Client: The target is a PTS EIIA type-1 domain-containing protein from Peptostreptococcaceae, possibly just one domain of it: MFPIFKKKKKQEVITSCISGKIVPIEKVNDGVFSAKILGEGVGIYPHEEIVLSPCDGEIVSVMQETKHAIGIKTSNNMEILIHVGINTVSMKGLGFDIFVKEGDKVSKGDKLISFSRTLIKDNNLDDVVIMVVTNSDQFENIDFKTDIDEVSNDTIILSLDNK

The starting nanobody, numbered sequentially rather than by an antibody scheme, is: QVQLVESGGGLVQAGGSLRLSCAASGFTYKHTVNAWYRQAPGKEREWVAAIRSRSSLTKYADSVKGRFTISRDNAKNTVYLQMNSLKPEDTAVYYCYVGFLDEYWGQGTQVTVSA

Predicted complex (target, then binder):
Amino acid sequence: MFPIFKKKKKQEVITSCISGKIVPIEKVNDGVFSAKILGEGVGIYPHEEIVLSPCDGEIVSVMQETKHAIGIKTSNNMEILIHVGINTVSMKGLGFDIFVKEGDKVSKGDKLISFSRTLIKDNNLDDVVIMVVTNSDQFENIDFKTDIDEVSNDTIILSLDNK
Amino acid sequence: QVQLVESGGGLVQAGGSLRLSCAASGFTYKHTVNAWYRQAPGKEREWVAAIRSRSSLTKYADSVKGRFTISRDNAKNTVYLQMNSLKPEDTAVYYCYVGFLDEYWGQGTQVTVSA
């Protein structure tokens, strides 16, 4: 007879992936992200040019050629898309570097993407960094903390209890 | 290599209807958002509608709610935009879009709505 394993409640904690000015995702003027078709999220207007991992997890998607976006999966099955800028796919990777690959394990604070804000601006594009929980429908009460105007890589922007 | 091919544009009288199609080929992603954008002459490109491929969740710009319907046929890998009660203000080049994390644009199809 095997013992019954008790499931602990575990809080899912997500920090900002970059220092900057945080806004609710609906304030990002892009259409697709701001309509929340991909799920709940935030935009961060960056003060820096390096995206750090907001959590421990596994890299599940990488834009190898355009280098502007990645997907992370947490141990609690939360899927986070990090997308640098609006329409920045059109830059074809110019001004971007990625430091991870699909399958990599990452810890909070690990370097993910570097990008040139100047080059994005020179291309007349918005450099907002987008964080979206792409499986938001699997979690209750996703409520990103956007009432704080400025965030850093240590700022908790989402805390969730598991069901 | 992903290719997006729009069709179904044309000239129509105000109050009429058109159905746009966007056929995708070479697509390897399982997790996609399909969207339609439009651009009128001298204006910035604007979002019109989006559909999430796995859940059939749809969203619309306020200017088209109740008149336009986005749908997807997963077996044909084709996205549709049914446009009803067309107005002259709907005149634009309509672009098919696929995201994320792969992001692709079609070349566009012209829709012209005469008064």

Consultant: All structures and binding changes here are computed predictions, not experimental observations.

Client: Does the candidate Ser56Gly+Gly99Leu+Leu101Ile improve or worsen binding?

Consultant: It improves predicted binding and becomes the current lead. In the binder's CDR3, Leu99 reaches target Leu38, a hydrophobic contact glycine didn't make. Ile101 only grazes target Met63, whereas leucine lay against Met63, Ala69 and Leu81, and binder Phe100 loses target Leu38 and Leu81. Position 56 has no lasting contact either way. Leu99 may drive the gain, but it isn't tested alone.

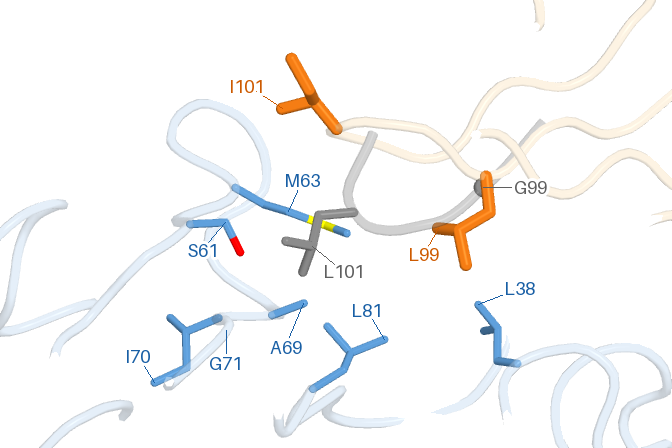
Leu101Ile and Gly99Leu near target Leu38, Met63 and Leu81, with old side chains gray, new ones orange and target residues blue. In every panel, a dashed line is a polar contact in that particular model; a bond that most other predictions lack is treated as absent in the text.

Client: I'm tempted to drop Arg52His+Leu99Tyr+Asp102Tyr. Would I miss a better binder?

Consultant: No, drop it; predicted binding falls sharply, with no reliable placement on the target. In the current lead, CDR2's Arg52 hydrogen-bonds to the backbone of target Ile37, Leu38 and Thr134, which shorter histidine probably can't span. The swaps also replace Leu99 and Asp102, which hydrogen-bonds to target Thr66, so the cause is uncertain.

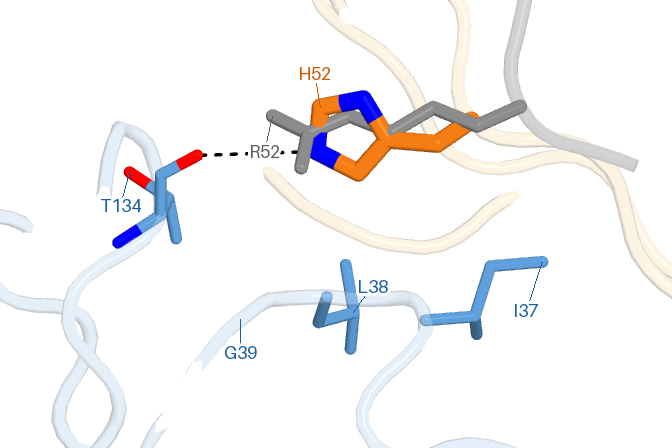
Arg52His beside target Ile37, Leu38 and Thr134.

Client: Say whether Val33Pro+Ile51Leu+Arg52Phe hurts or helps.

Consultant: It hurts badly in the prediction, leaving no dependable pose. Binder Val33, in CDR1, rests against target Ile37 and Leu38, while Ile51 just brushes Ile37. Phenylalanine's side chain can't supply Arg52's hydrogen bonds, and proline may distort the backbone at 33.

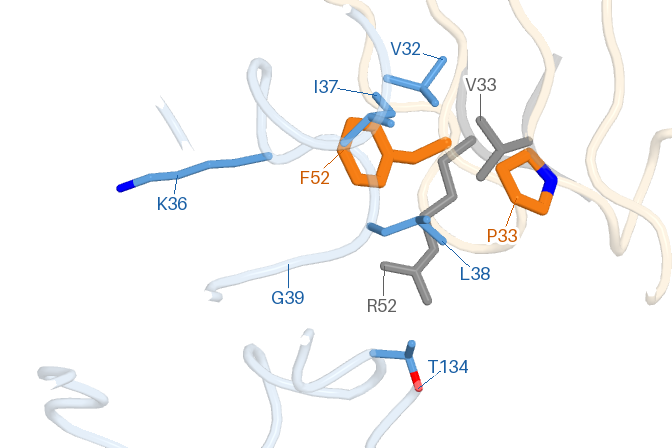
Arg52Phe and Val33Pro laid onto the earlier design's pose, near target Ile37, Leu38 and Thr134.

Client: Is binding better or worse with Arg52Tyr+Arg54Tyr+Ile101Phe?

Consultant: Much worse, as modelled, and the binding position becomes uncertain. Binder Arg54 only skims target Glu79, Thr134, Asn135 and Gln138, and Ile101 skims Met63. That makes Arg52 the likeliest loss, since a tyrosine hydroxyl is a poor substitute for arginine's several hydrogen-bond donors.

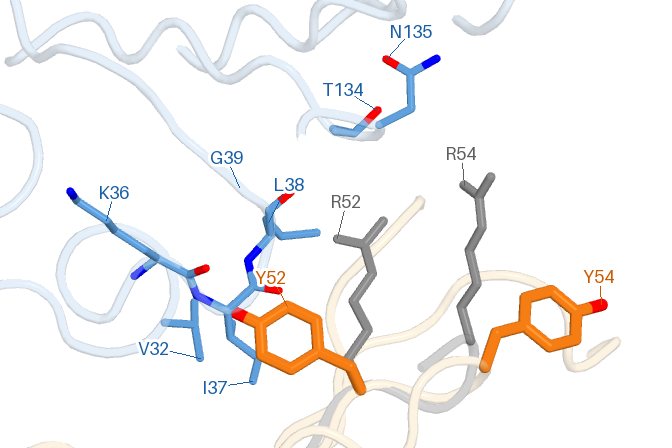
Arg52Tyr and Arg54Tyr laid onto the earlier design's pose, near target Ile37, Leu38, Thr134 and Asn135.

Client: Would leaving out Glu103His cost me a better binder?

Consultant: No, expected binding drops steeply, and no convincing complex emerges. CDR3's Glu103 hydrogen-bonds to target His68 and His83 and lies against Val89. A carboxylate is a natural partner for histidines, and another histidine apparently can't take its place. With only one swap, the loss belongs to this position.

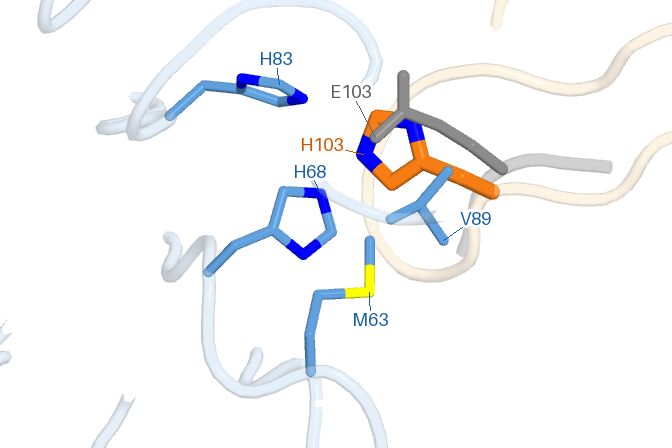
Glu103His among target Met63, His68, His83 and Val89.

Client: Does Thr58Asn+Tyr97Thr+Glu103Lys hurt or help?

Consultant: It hurts predicted binding severely, with no trustworthy pose. Lysine puts a positive charge where the glutamate met the target's histidines. Threonine also removes binder Tyr97's ring from target Val32, while Thr58 had only slight contact with target Ile37. Losing the glutamate could be enough by itself.

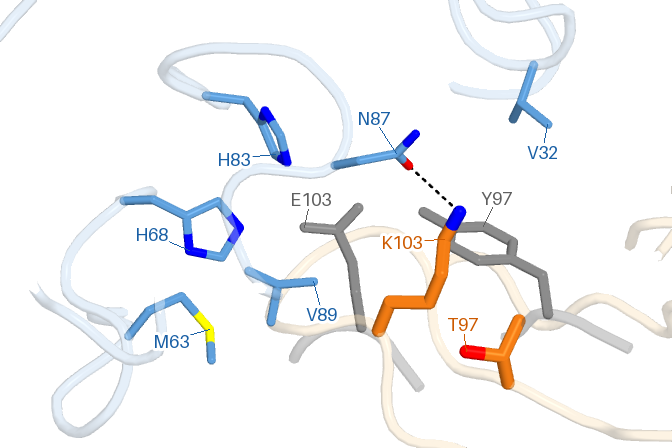
Glu103Lys and Tyr97Thr near target Val32, His68 and His83.

Client: Can you tell me whether Val33Leu+Arg52Pro+Ile101Tyr improves or worsens binding?

Consultant: It worsens it greatly in the model, which finds no clear docking position. Proline can't replace Arg52's bonds to the target backbone. Leucine adds bulk beside target Ile37 and Leu38, and tyrosine does so near Met63, but their effects can't be separated from the arginine's loss.

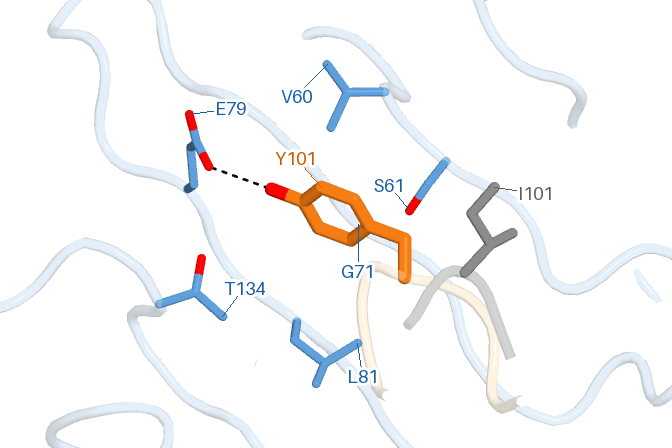
Ile101Tyr near target Ser61, Glu79 and Leu81.

Client: I'm inclined to cut Arg52Gln+Thr58Ala+Lys59Ile. Am I passing up stronger binding?

Consultant: No, computed binding is far weaker, and the pose is unresolved. Glutamine can donate hydrogen bonds, but it is shorter than arginine and uncharged. The candidate also changes binder Lys59, which lies along target Ala35 and Ile37, and the peripheral Thr58. Every candidate lacking Arg52 has fared badly, though each carries other swaps.

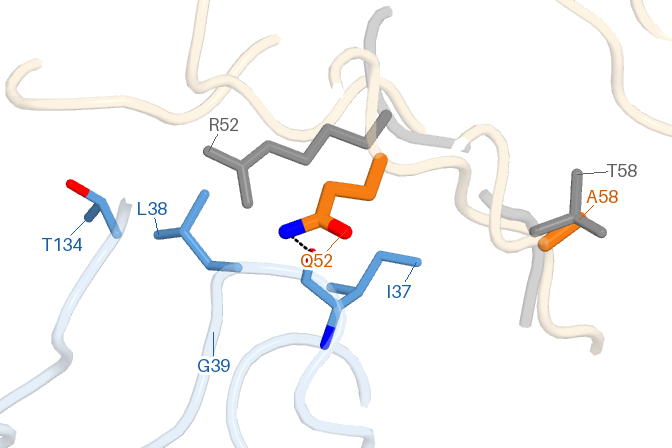
Arg52Gln and Thr58Ala with target Ile37, Leu38 and Thr134.

Client: Say whether Ile101Gly hurts or helps.

Consultant: It hurts, by a large predicted margin. Both residues make only glancing contact with target Met63, so local contacts don't explain it. Elsewhere, the binder's framework Tyr37 loses its hydrogen bonds to the backbone of target Asp30 and Val32. Glycine may loosen CDR3 and shift how the nanobody sits.

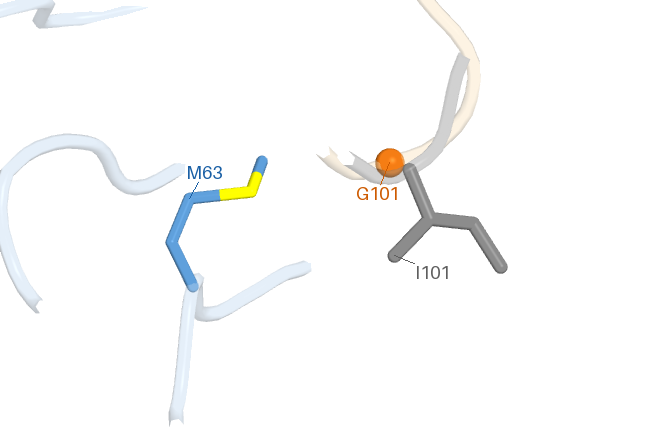
Ile101Gly beside target Met63.

Client: Does Lys59Phe strengthen or weaken binding?

Consultant: It is predicted to weaken it greatly, with no credible binding arrangement. Lysine's slender, flexible chain runs along target Ala35 and Ile37 and can leave its charge in water. A rigid ring may fit poorly there, even though those neighbors are hydrophobic.

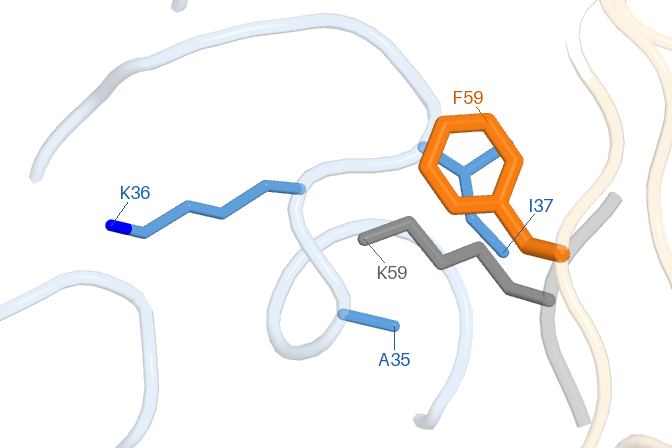
Lys59Phe next to target Ala35, Lys36 and Ile37.

Client: If I skip Tyr97Leu, do I miss a better binder?

Consultant: No, modelled binding declines heavily, and the nanobody has no well-defined position. Tyr97, at the base of CDR3, sits against target Val32. Leucine is hydrophobic too, so the ring's shape or its hydroxyl probably matters, either for that contact or for supporting the loop.

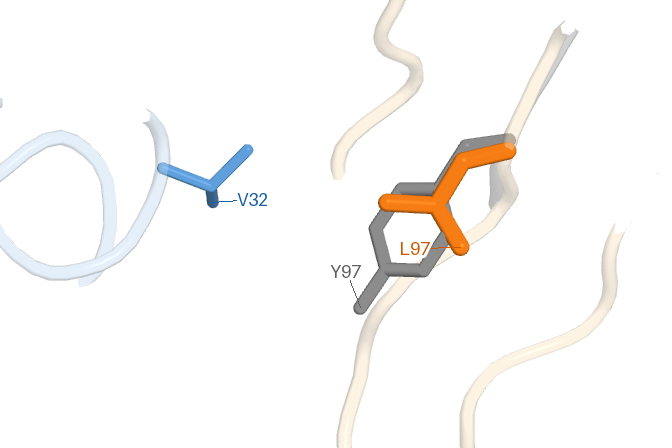
Tyr97Leu beside target Val32.

Client: Does Val33Ala hurt or help?

Consultant: It helps in the prediction, and this candidate becomes the current lead. Valine touched target Ile37 and Leu38, while alanine keeps only Leu38. Fewer contacts don't explain a gain, but a smaller side chain may let the surrounding binder residues settle more comfortably.

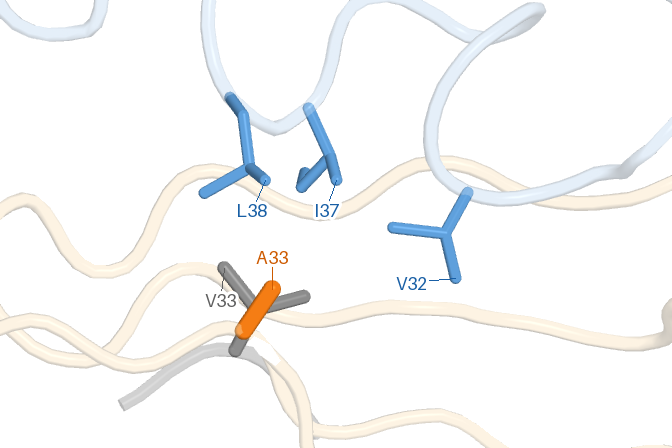
Val33Ala near target Val32, Ile37 and Leu38.

Client: Does Thr32Tyr+Ser53Thr+Asp102Phe improve or worsen binding?

Consultant: It improves expected binding, so all three swaps enter the current lead. Binder positions 32 and 53 have no persistent target contact before or after. Phe102 brushes target Met63, as aspartate did just before, and binder Ile101 gains contact with target Ser61. Removing a charge beside methionine or reshaping the loops might help, but no single swap can take the credit.

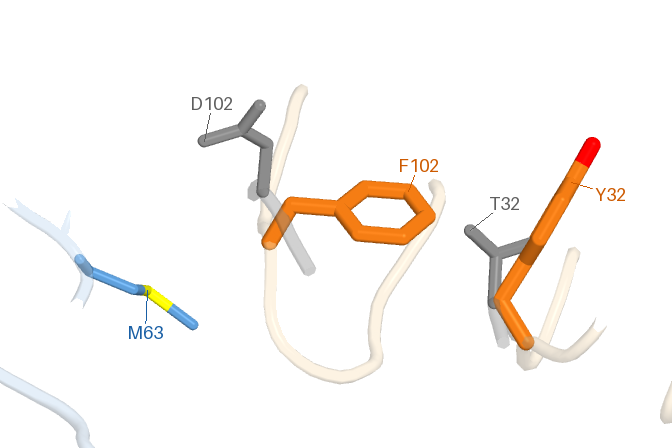
Asp102Phe and Thr32Tyr, shown with target Met63.

Client: I'm tempted to drop Leu99Phe from the panel. Would that mean missing a better binder?

Consultant: No, predicted binding is much poorer. Leu99 nestles against target Phe33 and Leu38; phenylalanine keeps both and also reaches Leu81 and His83. However, binder Ala33 loses target Leu38, and binder Phe100 loses Leu38 and Thr134. The larger ring seems to win its contacts by displacing its neighbors.

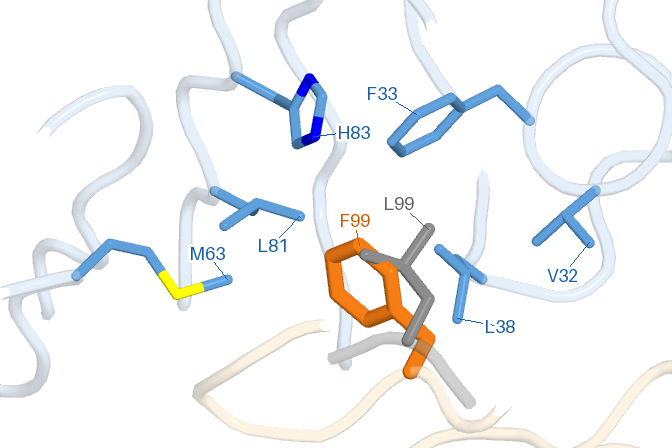
Leu99Phe among target Phe33, Leu38, Leu81 and His83.

Client: Say whether Leu99Ile+Phe100Ile+Ile101Thr hurts or helps.

Consultant: It hurts computed binding substantially. Ile99 retains target Phe33 and Leu38, but Ile100 keeps only Leu38, giving up Thr134, and Thr101 trades target Ser61 for a faint touch on Met63. Binder Arg52 also loses its hydrogen bond and packing with Leu38. A run of beta-branched residues may reshape CDR3 enough to disturb that anchor.

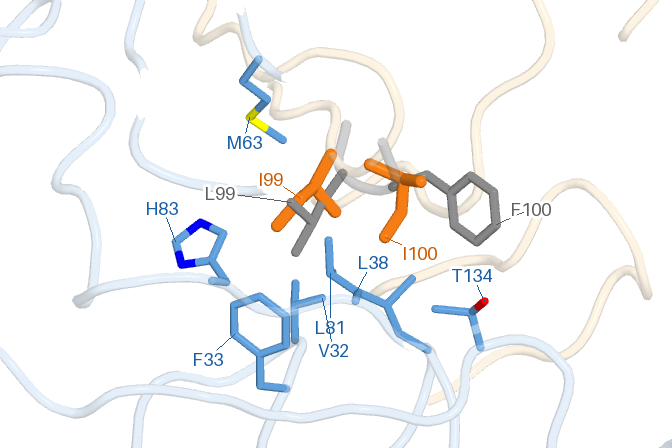
Leu99Ile and Phe100Ile near target Phe33, Leu38 and Thr134.

Client: Is binding better or worse with Asn34Met+Arg54Thr+Phe100Gly?

Consultant: Worse, according to the prediction. Phe100 covered target Leu38 and Thr134, whereas glycine merely grazes Met63 and Leu81. Thr54 loses arginine's light contacts with target Thr134, Asn135 and Gln138, and position 34 has no stable contact either way. Binder Leu99 gains target Val32, but that apparently doesn't compensate. The missing ring is a plausible, unproven cause.

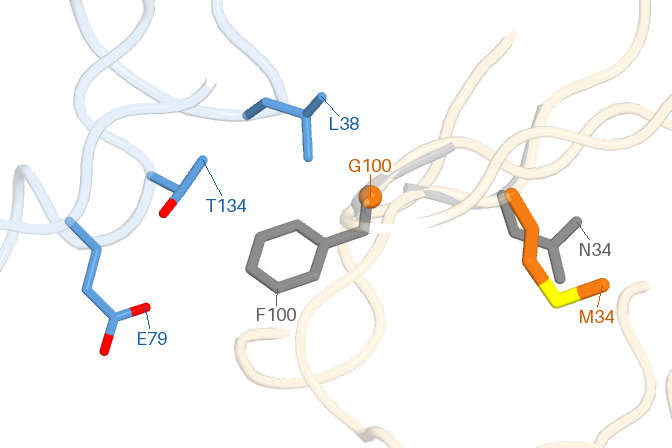
Phe100Gly and Asn34Met, shown with target Leu38, Glu79 and Thr134.

Client: Which design comes out best overall?

Consultant: The one carrying Thr32Tyr+Val33Ala+Ser53Thr+Ser56Gly+Gly99Leu+Leu101Ile+Asp102Phe. It is predicted to bind far better than the start, with a confidently modelled interface: QVQLVESGGGLVQAGGSLRLSCAASGFTYKHYANAWYRQAPGKEREWVAAIRTRSGLTKYADSVKGRFTISRDNAKNTVYLQMNSLKPEDTAVYYCYVLFIFEYWGQGTQVTVSA

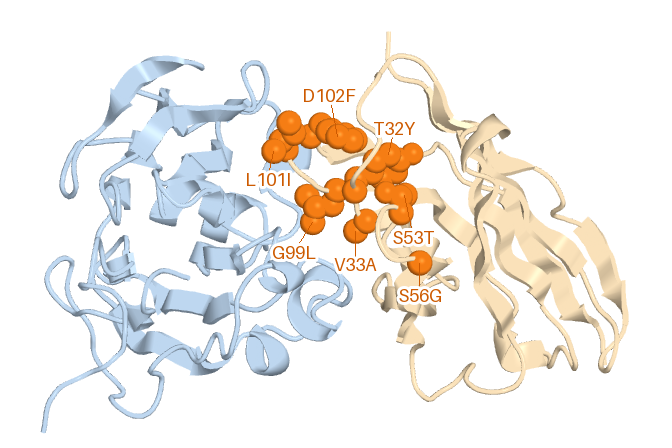
The final complex, with the target pale blue, the binder pale orange and side chains that differ from the start as orange spheres.

Client: So what does this target want from a binder?

Consultant: The predictions favor a close hydrophobic fit over the target's Val32 to Leu38 stretch, held by polar anchors. On the binder, those anchors are Arg52 for the backbone of target Ile37, Leu38 and Thr134, Glu103 for target His68 and His83, and Tyr37 for the backbone of target Asp30 and Val32.

For packing, they favor a small residue at binder position 33, leucine at 99 and probably phenylalanine at 100, all against target Leu38. Tyr97 suits target Val32, and slender Lys59 suits Ala35 and Ile37. Binder Trp47, Ala50 and Leu57 also cover this stretch, though none is varied.

They argue against replacing Glu103, Tyr97 or, less directly, Arg52, against phenylalanine at 59 or 99, and against glycine at 101. Extra contacts alone are a poor guide: a smaller side chain at 33 improves predicted binding, while a larger one at 99 worsens it.